# Designing a minibinder for the aspartate carbamoyltransferase regulatory chain

The target is the aspartate carbamoyltransferase regulatory chain.

Target sequence: MSKKEQHTTLQVPAIEHGTVIDHIPSHATLTVVKILSVLEDLVTIGINLSSHVMGRKGVVKIANRKLSPDEVAKIAIIAPRATLSIIESYEVVKKYTVTPPDVVEGIVRCVNPSCITNHETVRTRFSVAKAEDGGLRLRCAYCERAYDQEEIEIV

Starting binder: QKEFEFKIELIFSKKDAFEFALRLIFKLEDALIQIDKDLEATIRIYKKDGNLFLIIELKKKKQ

Computed backbone of the complex, before any changes:
Amino acid sequence: MSKKEQHTTLQVPAIEHGTVIDHIPSHATLTVVKILSVLEDLVTIGINLSSHVMGRKGVVKIANRKLSPDEVAKIAIIAPRATLSIIESYEVVKKYTVTPPDVVEGIVRCVNPSCITNHETVRTRFSVAKAEDGGLRLRCAYCERAYDQEEIEIV
Amino acid sequence: QKEFEFKIELIFSKKDAFEFALRLIFKLEDALIQIDKDLEATIRIYKKDGNLFLIIELKKKKQ
């Protein structure tokens, strides 16, 4: 069994069953944890880990948890290149990269304080487009302002 | 040598401690990365006997 020769990177412990969210941008790691808000089992969070692909990354491991479609959609907005791994018996049984939806409803709050969605009980609606830098651009359906993904708030 | 590890364990007994723990971790992350961009952290959060445990392990990347 070959071991890696790199001993400078903190390794996040394995889980027996659950979900691993990998390749999270370092600045978004704790926002992903907040999205997953219910702690009934162990959550392990790796922050500012080394990544040969993206320089620095975050990882979130959640024991005995499967993510809902709403949770996956929220993660796809804040970490559009993240990968999800489903773990059974310490093995990856399914792995895929998140795909941002073209439209999101009720999961993003408009940060324009003048937007009607911040003054009335109105479900938000945003169109989602890919930006030139590989991130996401979101446009509010009500006030028509556009935001980078770092500027928005997940509900 | 510039390698180090240390571990912080925090215990919260309140019902809404998870949101407080997250806010604390957000503040710590910002401060730690600004001080040393090579710091890595592993944070474990779990419940035991009605308490919320927050364990933070910090390690500096060698070289």

None of these binders has been made or tested, and all structures and binding effects are computed predictions.

## 1. Position 38

What does Asp38Gln do by removing a negative charge from a binder loop?

Result: Predicted affinity is about the same, and the starting design stays. Neither version settles into a reliable pose, so there are no contacts to interpret.

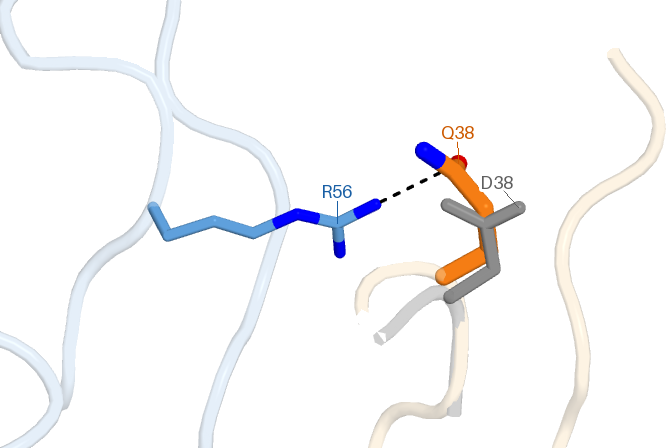
Asp38Gln near target Arg56, with the old side chain gray, the new one orange and target residues blue. These views use one predicted model apiece and draw its polar contacts as dashes; only those that persist from model to model count as bonds in the text.

## 2. Position 42

What follows from Thr42Val, which swaps a hydroxyl for a methyl in the binder's second strand?

Result: The modelled interaction gets stronger, making this the best design so far. A credible pose emerges, with Val42 against target Leu10. Valine keeps threonine's strand-friendly branching and probably suits this hydrophobic neighbor better.

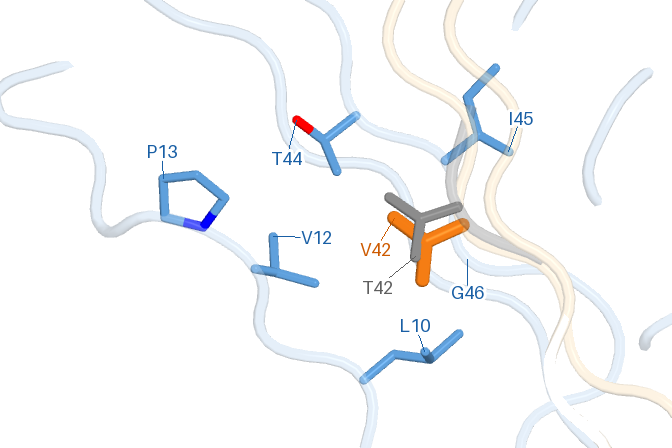
Thr42Val with target Leu10, Val12 and Pro13.

## 3. Positions 29, 41 and 45

How does the binder respond to Glu29Gln in its first helix, with Ala41Lys and Ile45Arg in its second strand?

Result: Predicted affinity decreases sharply, and the variant is dropped. Glu29 had rested against target Leu30 and Ile47, while the backbones of Ala41 and Ile45 hydrogen-bonded to target Ile47 and Val43. Now the pose is uncertain. Long, charged side chains may fit poorly along this hydrophobic target strand.

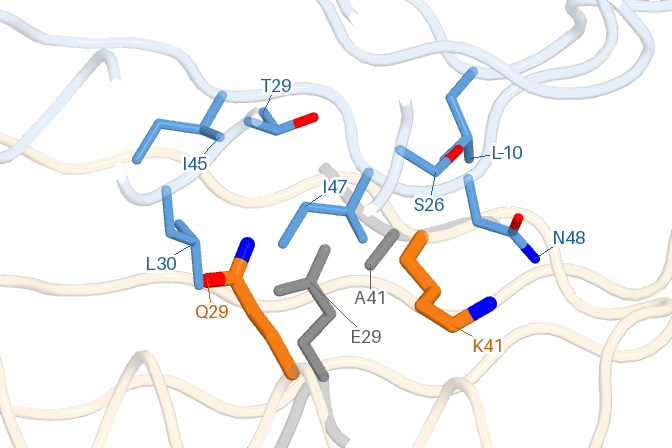
Ala41Lys and Glu29Gln laid onto the earlier pose, near target Leu30, Ile45 and Ile47.

## 4. Positions 37, 41 and 61

What about two loop prolines, Lys37Pro and Lys61Pro, plus Ala41Gly?

Result: The trio is predicted to stabilize the complex and is kept. Binder residues 37 and 41 retain their backbone bonds to target Asn48 and Ile47, and residue 61 still grazes target Thr8. Helix packing shifts from binder Ile25 and Glu29 to Glu19 and Phe26. Proline may stiffen the loops, but these contacts give no clear explanation.

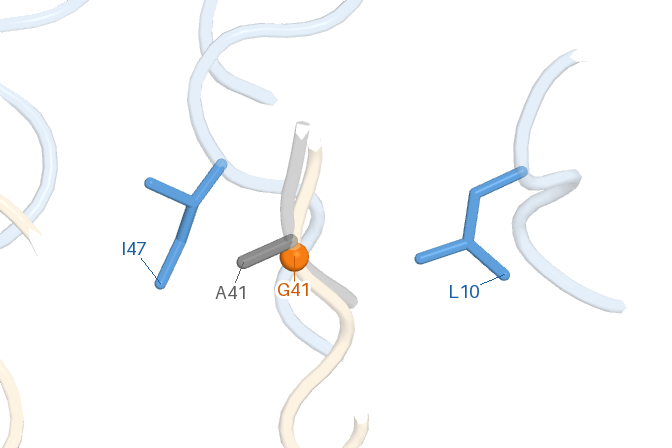
Ala41Gly with target Leu10 and Ile47.

## 5. Positions 5, 39 and 41

Suppose Gly41Ala restores the methyl, alongside Glu5Phe in the first strand and Leu39Val in a loop?

Result: Predicted affinity increases, and all three carry forward. Phe5 reaches target Lys3 and Leu10, where glutamate had no lasting contact. Ala41 adds packing against target Ile47, and Val39 preserves the backbone bond to target Asn48. Extra hydrophobic contact plausibly helps.

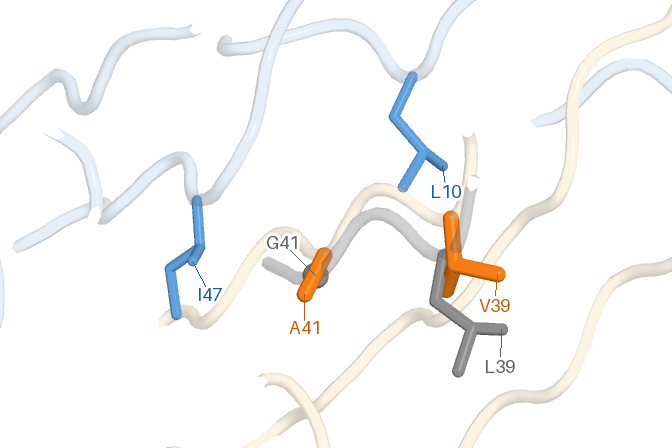
Gly41Ala and Leu39Val with target Leu10 and Ile47.

## 6. Positions 22, 37 and 38

What happens with Leu22Ala in the helix and Pro37Ala and Asp38Thr in the loop?

Result: The modelled interaction gets weaker, so none is kept. Ala37 maintains the backbone bond to target Asn48, and residue 22 makes only glancing contact either way. Neutral Thr38, however, cannot form Asp38's salt bridge to target Arg56. That loss is a likely contributor, along with reduced helix packing.

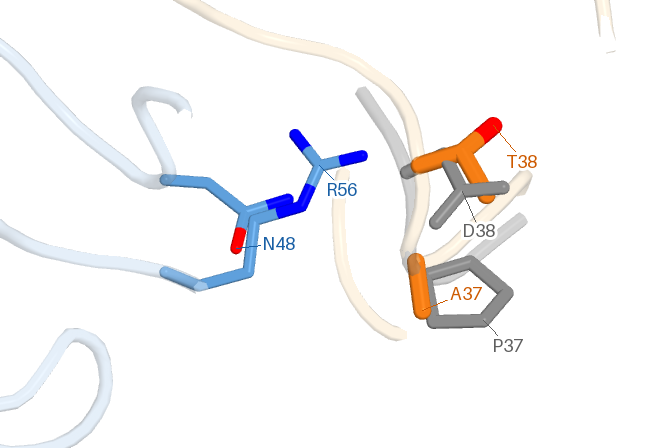
Pro37Ala and Asp38Thr near target Asn48 and Arg56, with the old binder laid onto the new pose.

## 7. Positions 24, 26 and 44

How do Leu24Phe and Phe26Met in the helix fare with the strand charge reversal Arg44Glu?

Result: Together they are predicted to stabilize the complex, and they stay. Residue 24 has no persistent target contact, and residue 44 still meets target Thr44. Met26 keeps phenylalanine's contact with target Leu30 but gives up Thr29 and Ile47. Binder Ile25 and Glu29 now reach Leu30, and Leu22 meets target Lys34. Flexible methionine may let the helix settle differently.

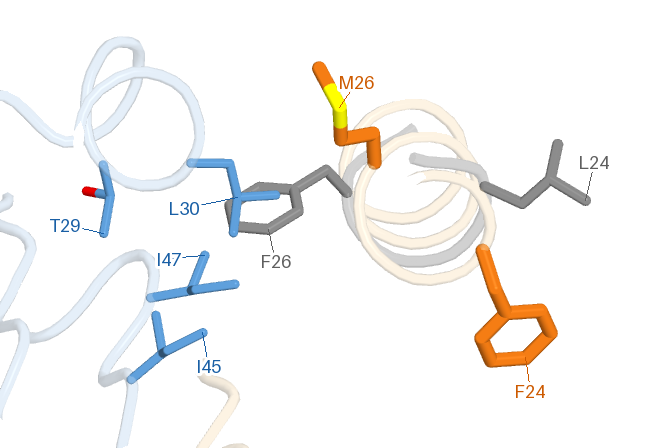
Phe26Met and Leu24Phe with target Thr29, Leu30 and Ile47.

## 8. Positions 32, 45, 47 and 57

What comes of Leu32Ile in the helix, Ile45Val and Lys47Gln in the second strand, and Glu57Thr in the third?

Result: Predicted affinity increases, and all four are adopted. Ile32 gains contact with target Asn48, and Thr57 sits more closely against target Leu10. Val45 keeps its backbone pairing and adds packing with target Leu39 and Val43. Residue 47's hydrogen bond moves from the backbone of target Leu39 to that of Glu40. The benefit may be shared.

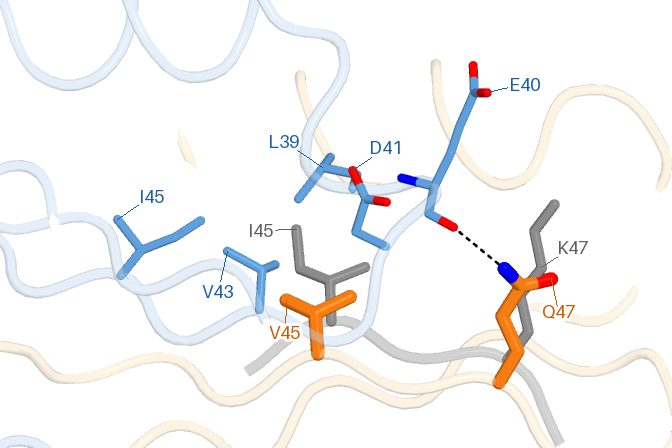
Ile45Val and Lys47Gln with target Leu39, Glu40 and Val43.

## 9. Positions 14, 25 and 54

What is the effect of Ile25Phe in the helix, with Lys14Gly in a loop and Leu54Ala in the third strand?

Result: The modelled interaction gets stronger, giving a new best design so far. Residues 14 and 54 have no steady target partner before or after. Phe25, like isoleucine, lies against target Leu30 and Leu39, and its ring may fill that space better. Binder Leu22 also gains target Leu39, while Glu29 reaches target His27 and the Thr29 backbone.

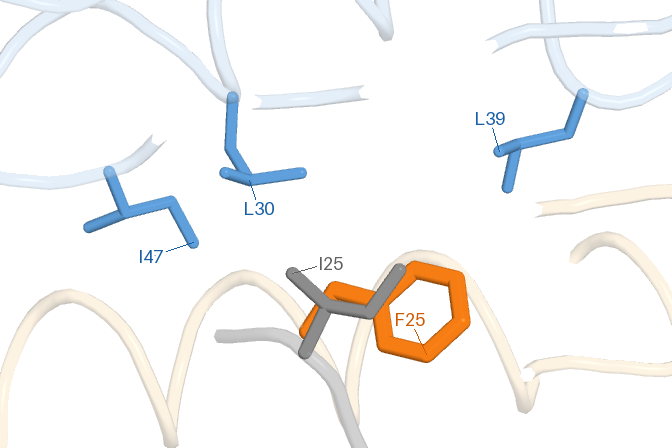
Ile25Phe with target Leu30, Leu39 and Ile47.

## 10. Positions 18, 22 and 25

What do Phe18Arg, Leu22Trp and Phe25Trp do along the helix?

Result: They are predicted to destabilize the complex greatly and are discarded. Arg18 only brushes target Leu39 and Glu40, where phenylalanine sat snugly. Trp22 adds target Leu30 and Val33, but Trp25 loses Leu30, and binder Glu29 loses its hydrogen bonds to the target backbone. The bulky rings may crowd the helix out of position.

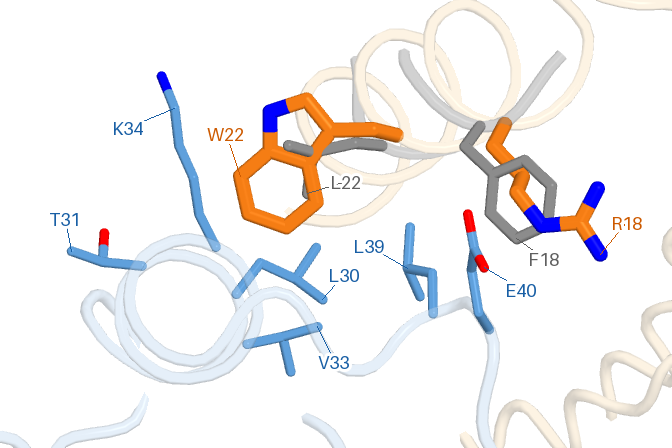
Leu22Trp and Phe18Arg with target Leu30, Lys34, Leu39 and Glu40.

## 11. Positions 22, 29 and 59

Where do Leu22Val and Glu29Ile in the helix lead, with Lys59Leu in the third strand?

Result: Predicted affinity decreases, and the variant is set aside. Shorter Val22 keeps target Lys34 but loses Leu39. Ile29 retains only target Ile47, and its side chain cannot replace glutamate's hydrogen bonds to the target's Thr29 and Leu30 backbone. Leu59 adds target Thr9 to Leu10, apparently too little to compensate.

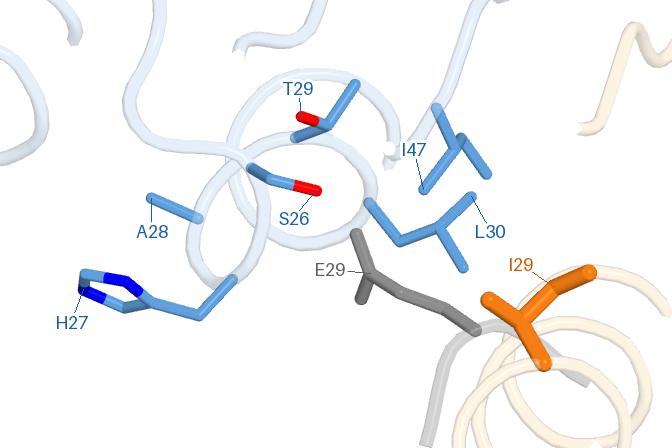
Glu29Ile with target His27, Thr29, Leu30 and Ile47.

## 12. Positions 25, 44 and 45

What if Phe25Ile, Glu44Ile and Val45Ile install three isoleucines?

Result: The modelled interaction gets much weaker, and none carries forward. Ile45 keeps its backbone pairing but loses packing with target Leu39 and Val43. Binder residues 22 and 25 also lose Leu39, while residue 44 still only skims the target. Poorer coverage of Leu39 may explain the drop.

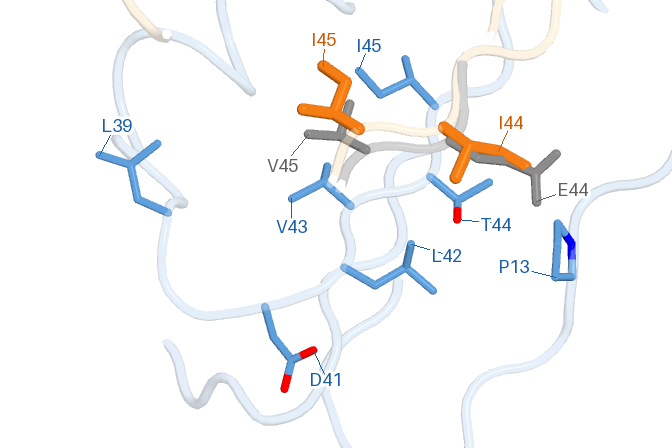
Val45Ile and Glu44Ile with target Leu39, Val43 and Thr44.

## 13. Positions 21, 40 and 43

How does the complex take Ala21Leu in the helix, with Glu40Val and Ile43Leu in the second strand?

Result: Predicted affinity decreases steeply, and the variant is rejected. Glu40 had hydrogen-bonded to target Thr9, Ser50 and the Leu10 backbone, and formed a salt bridge with Arg56. Valine keeps only packing with target Leu49. Leu43 loses target Ile47, residue 21 loses its faint touch on target Leu39, and the pose shifts. The missing polar network is a likely cause, though not isolated.

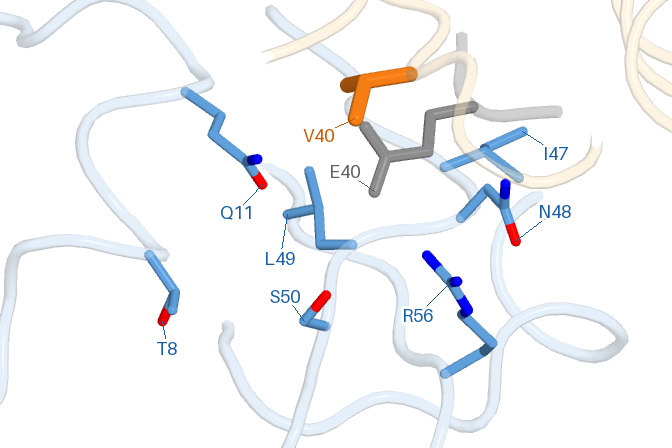
Glu40Val with target Leu49, Ser50 and Arg56.

## 14. Positions 18, 45 and 47

What changes with Phe18Ile in the helix and Val45Ala and Gln47Lys in the strand?

Result: The modelled interaction holds roughly steady, so the best design so far stands. Ile18 keeps target Leu39 but loses Glu40, and Ala45 retains only its backbone pairing. Lys47 trades hydrogen bonds to the target backbone for a salt bridge with target Glu40, perhaps offsetting those losses.

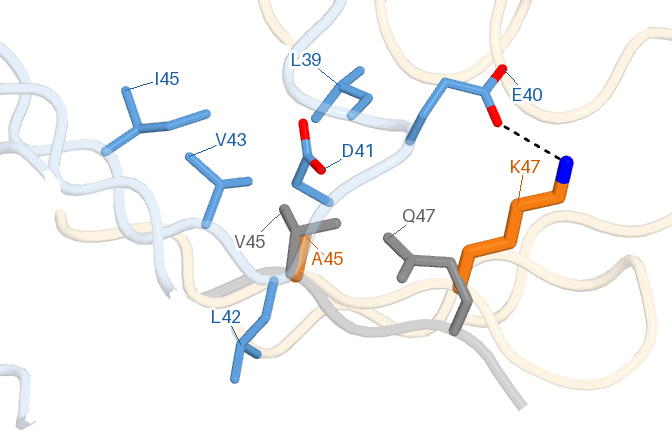
Val45Ala and Gln47Lys with target Leu39, Glu40 and Val43.

## 15. Positions 29, 41 and 59

How does Glu29Gln behave alongside the strand substitutions Ala41Val and Lys59Arg?

Result: Predicted affinity hardly moves, and nothing is adopted. Gln29 loses glutamate's hydrogen bonds and target His27 but stays against Leu30 and Ile47. Val41 keeps only its backbone pairing, and Arg59 exchanges target Leu10 for a bond to the Gln11 backbone. This tolerance points to Ala41Lys or Ile45Arg in variant 3, although the background differs.

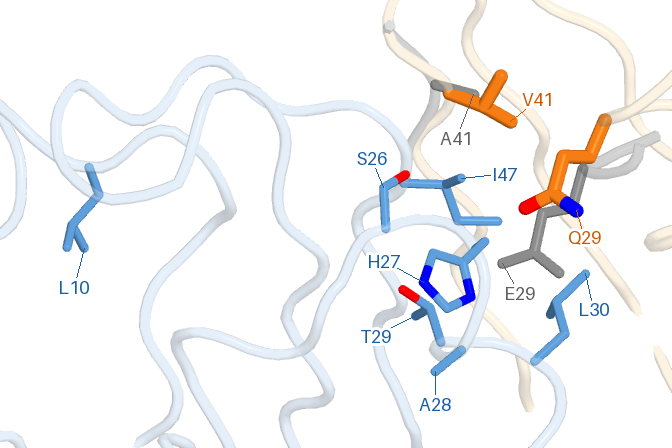
Glu29Gln and Ala41Val with target His27, Leu30 and Ile47.

## 16. Position 45

What does Val45Ile do alone?

Result: The complex is predicted to be about as stable, and valine stays. Isoleucine preserves both the backbone pairing and the packing with target Leu39 and Val43. Variant 12's decline therefore probably involves Phe25Ile or Glu44Ile.

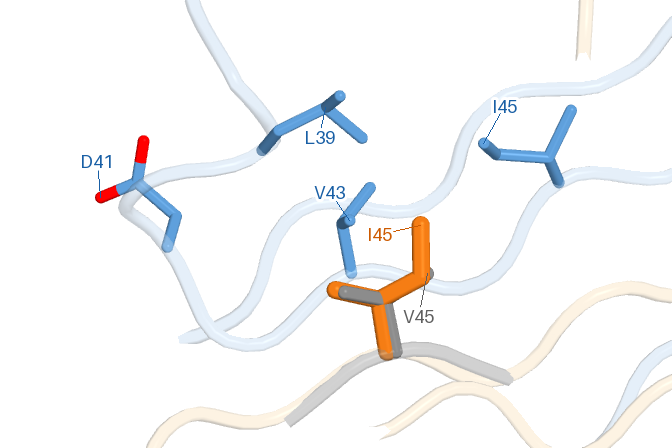
Val45Ile with target Leu39 and Val43.

## 17. Position 2

What about Lys2Pro, near the binder's amino terminus?

Result: The modelled interaction is essentially unchanged, and lysine remains. Neither residue makes lasting contact with the target, which fits the outcome.

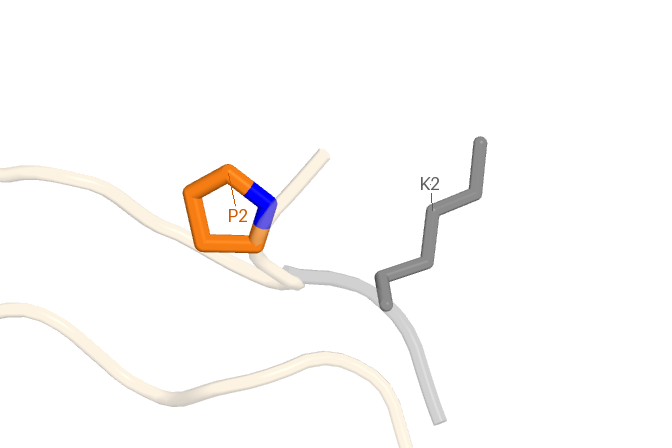
Lys2Pro, with the old binder laid onto the new pose and no target residue close enough to draw.

## 18. Positions 40, 42 and 63

What follows when Glu40Asp and Val42Ala shorten strand side chains and Gln63Met changes the tail?

Result: The set is predicted to destabilize the complex and is not kept. Asp40 retains the salt bridge to target Arg56 but loses the hydrogen bonds to Thr9, Leu10 and Ser50. Ala42 merely grazes target Leu10, and residue 63 still has no steady partner. Reach seems to matter at 40, 42 or both.

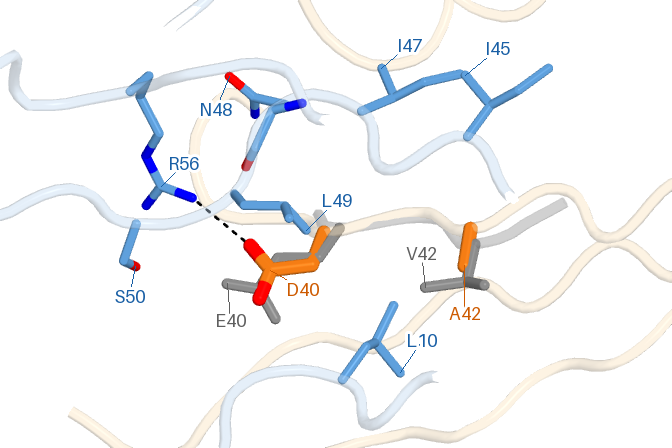
Glu40Asp and Val42Ala with target Leu10, Ser50 and Arg56.

## What this target wants

The best design overall is variant 9, with a confidently modelled interface and far higher predicted affinity than the start.

Final binder: QKEFFFKIELIFSGKDAFEFALRFFMKLEDAIIQIDPDVEAVIEVYQKDGNLFAIITLKKPKQ

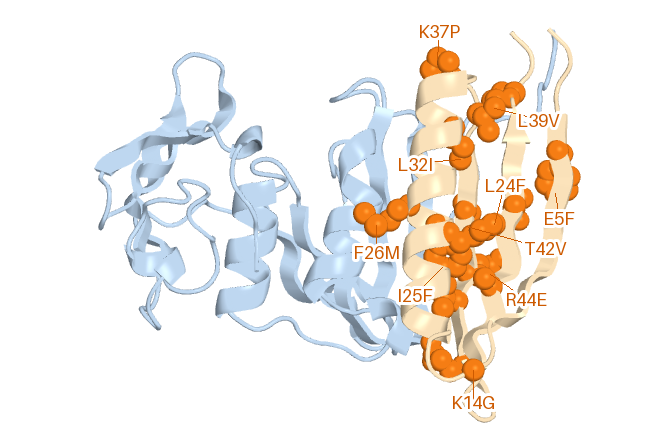
The final complex, with the target pale blue, the binder pale orange and side chains that differ from the start as orange spheres.

The predictions favor a binder strand whose residues 41, 43 and 45 pair backbone to backbone with target Ile47, Ile45 and Val43. Small or branched hydrophobic side chains suit these positions. Val42 against target Leu10 is the only substitution shown to help on its own.

On the helix, they favor hydrophobic residues at 18, 22, 25 and 26, covering target Leu30 and Leu39, with glutamate or glutamine at 29. In the following loop and strand, they favor Asp38 and Glu40 facing target Arg56, with Glu40 long enough to bond to target Thr9 and Ser50.

The warnings come from combined substitutions and are less certain. The predictions disfavor long positive side chains at 41 and 45, tryptophans at 22 and 25, a smaller residue at 22 or 42, and a shortened or hydrophobic replacement for Glu40.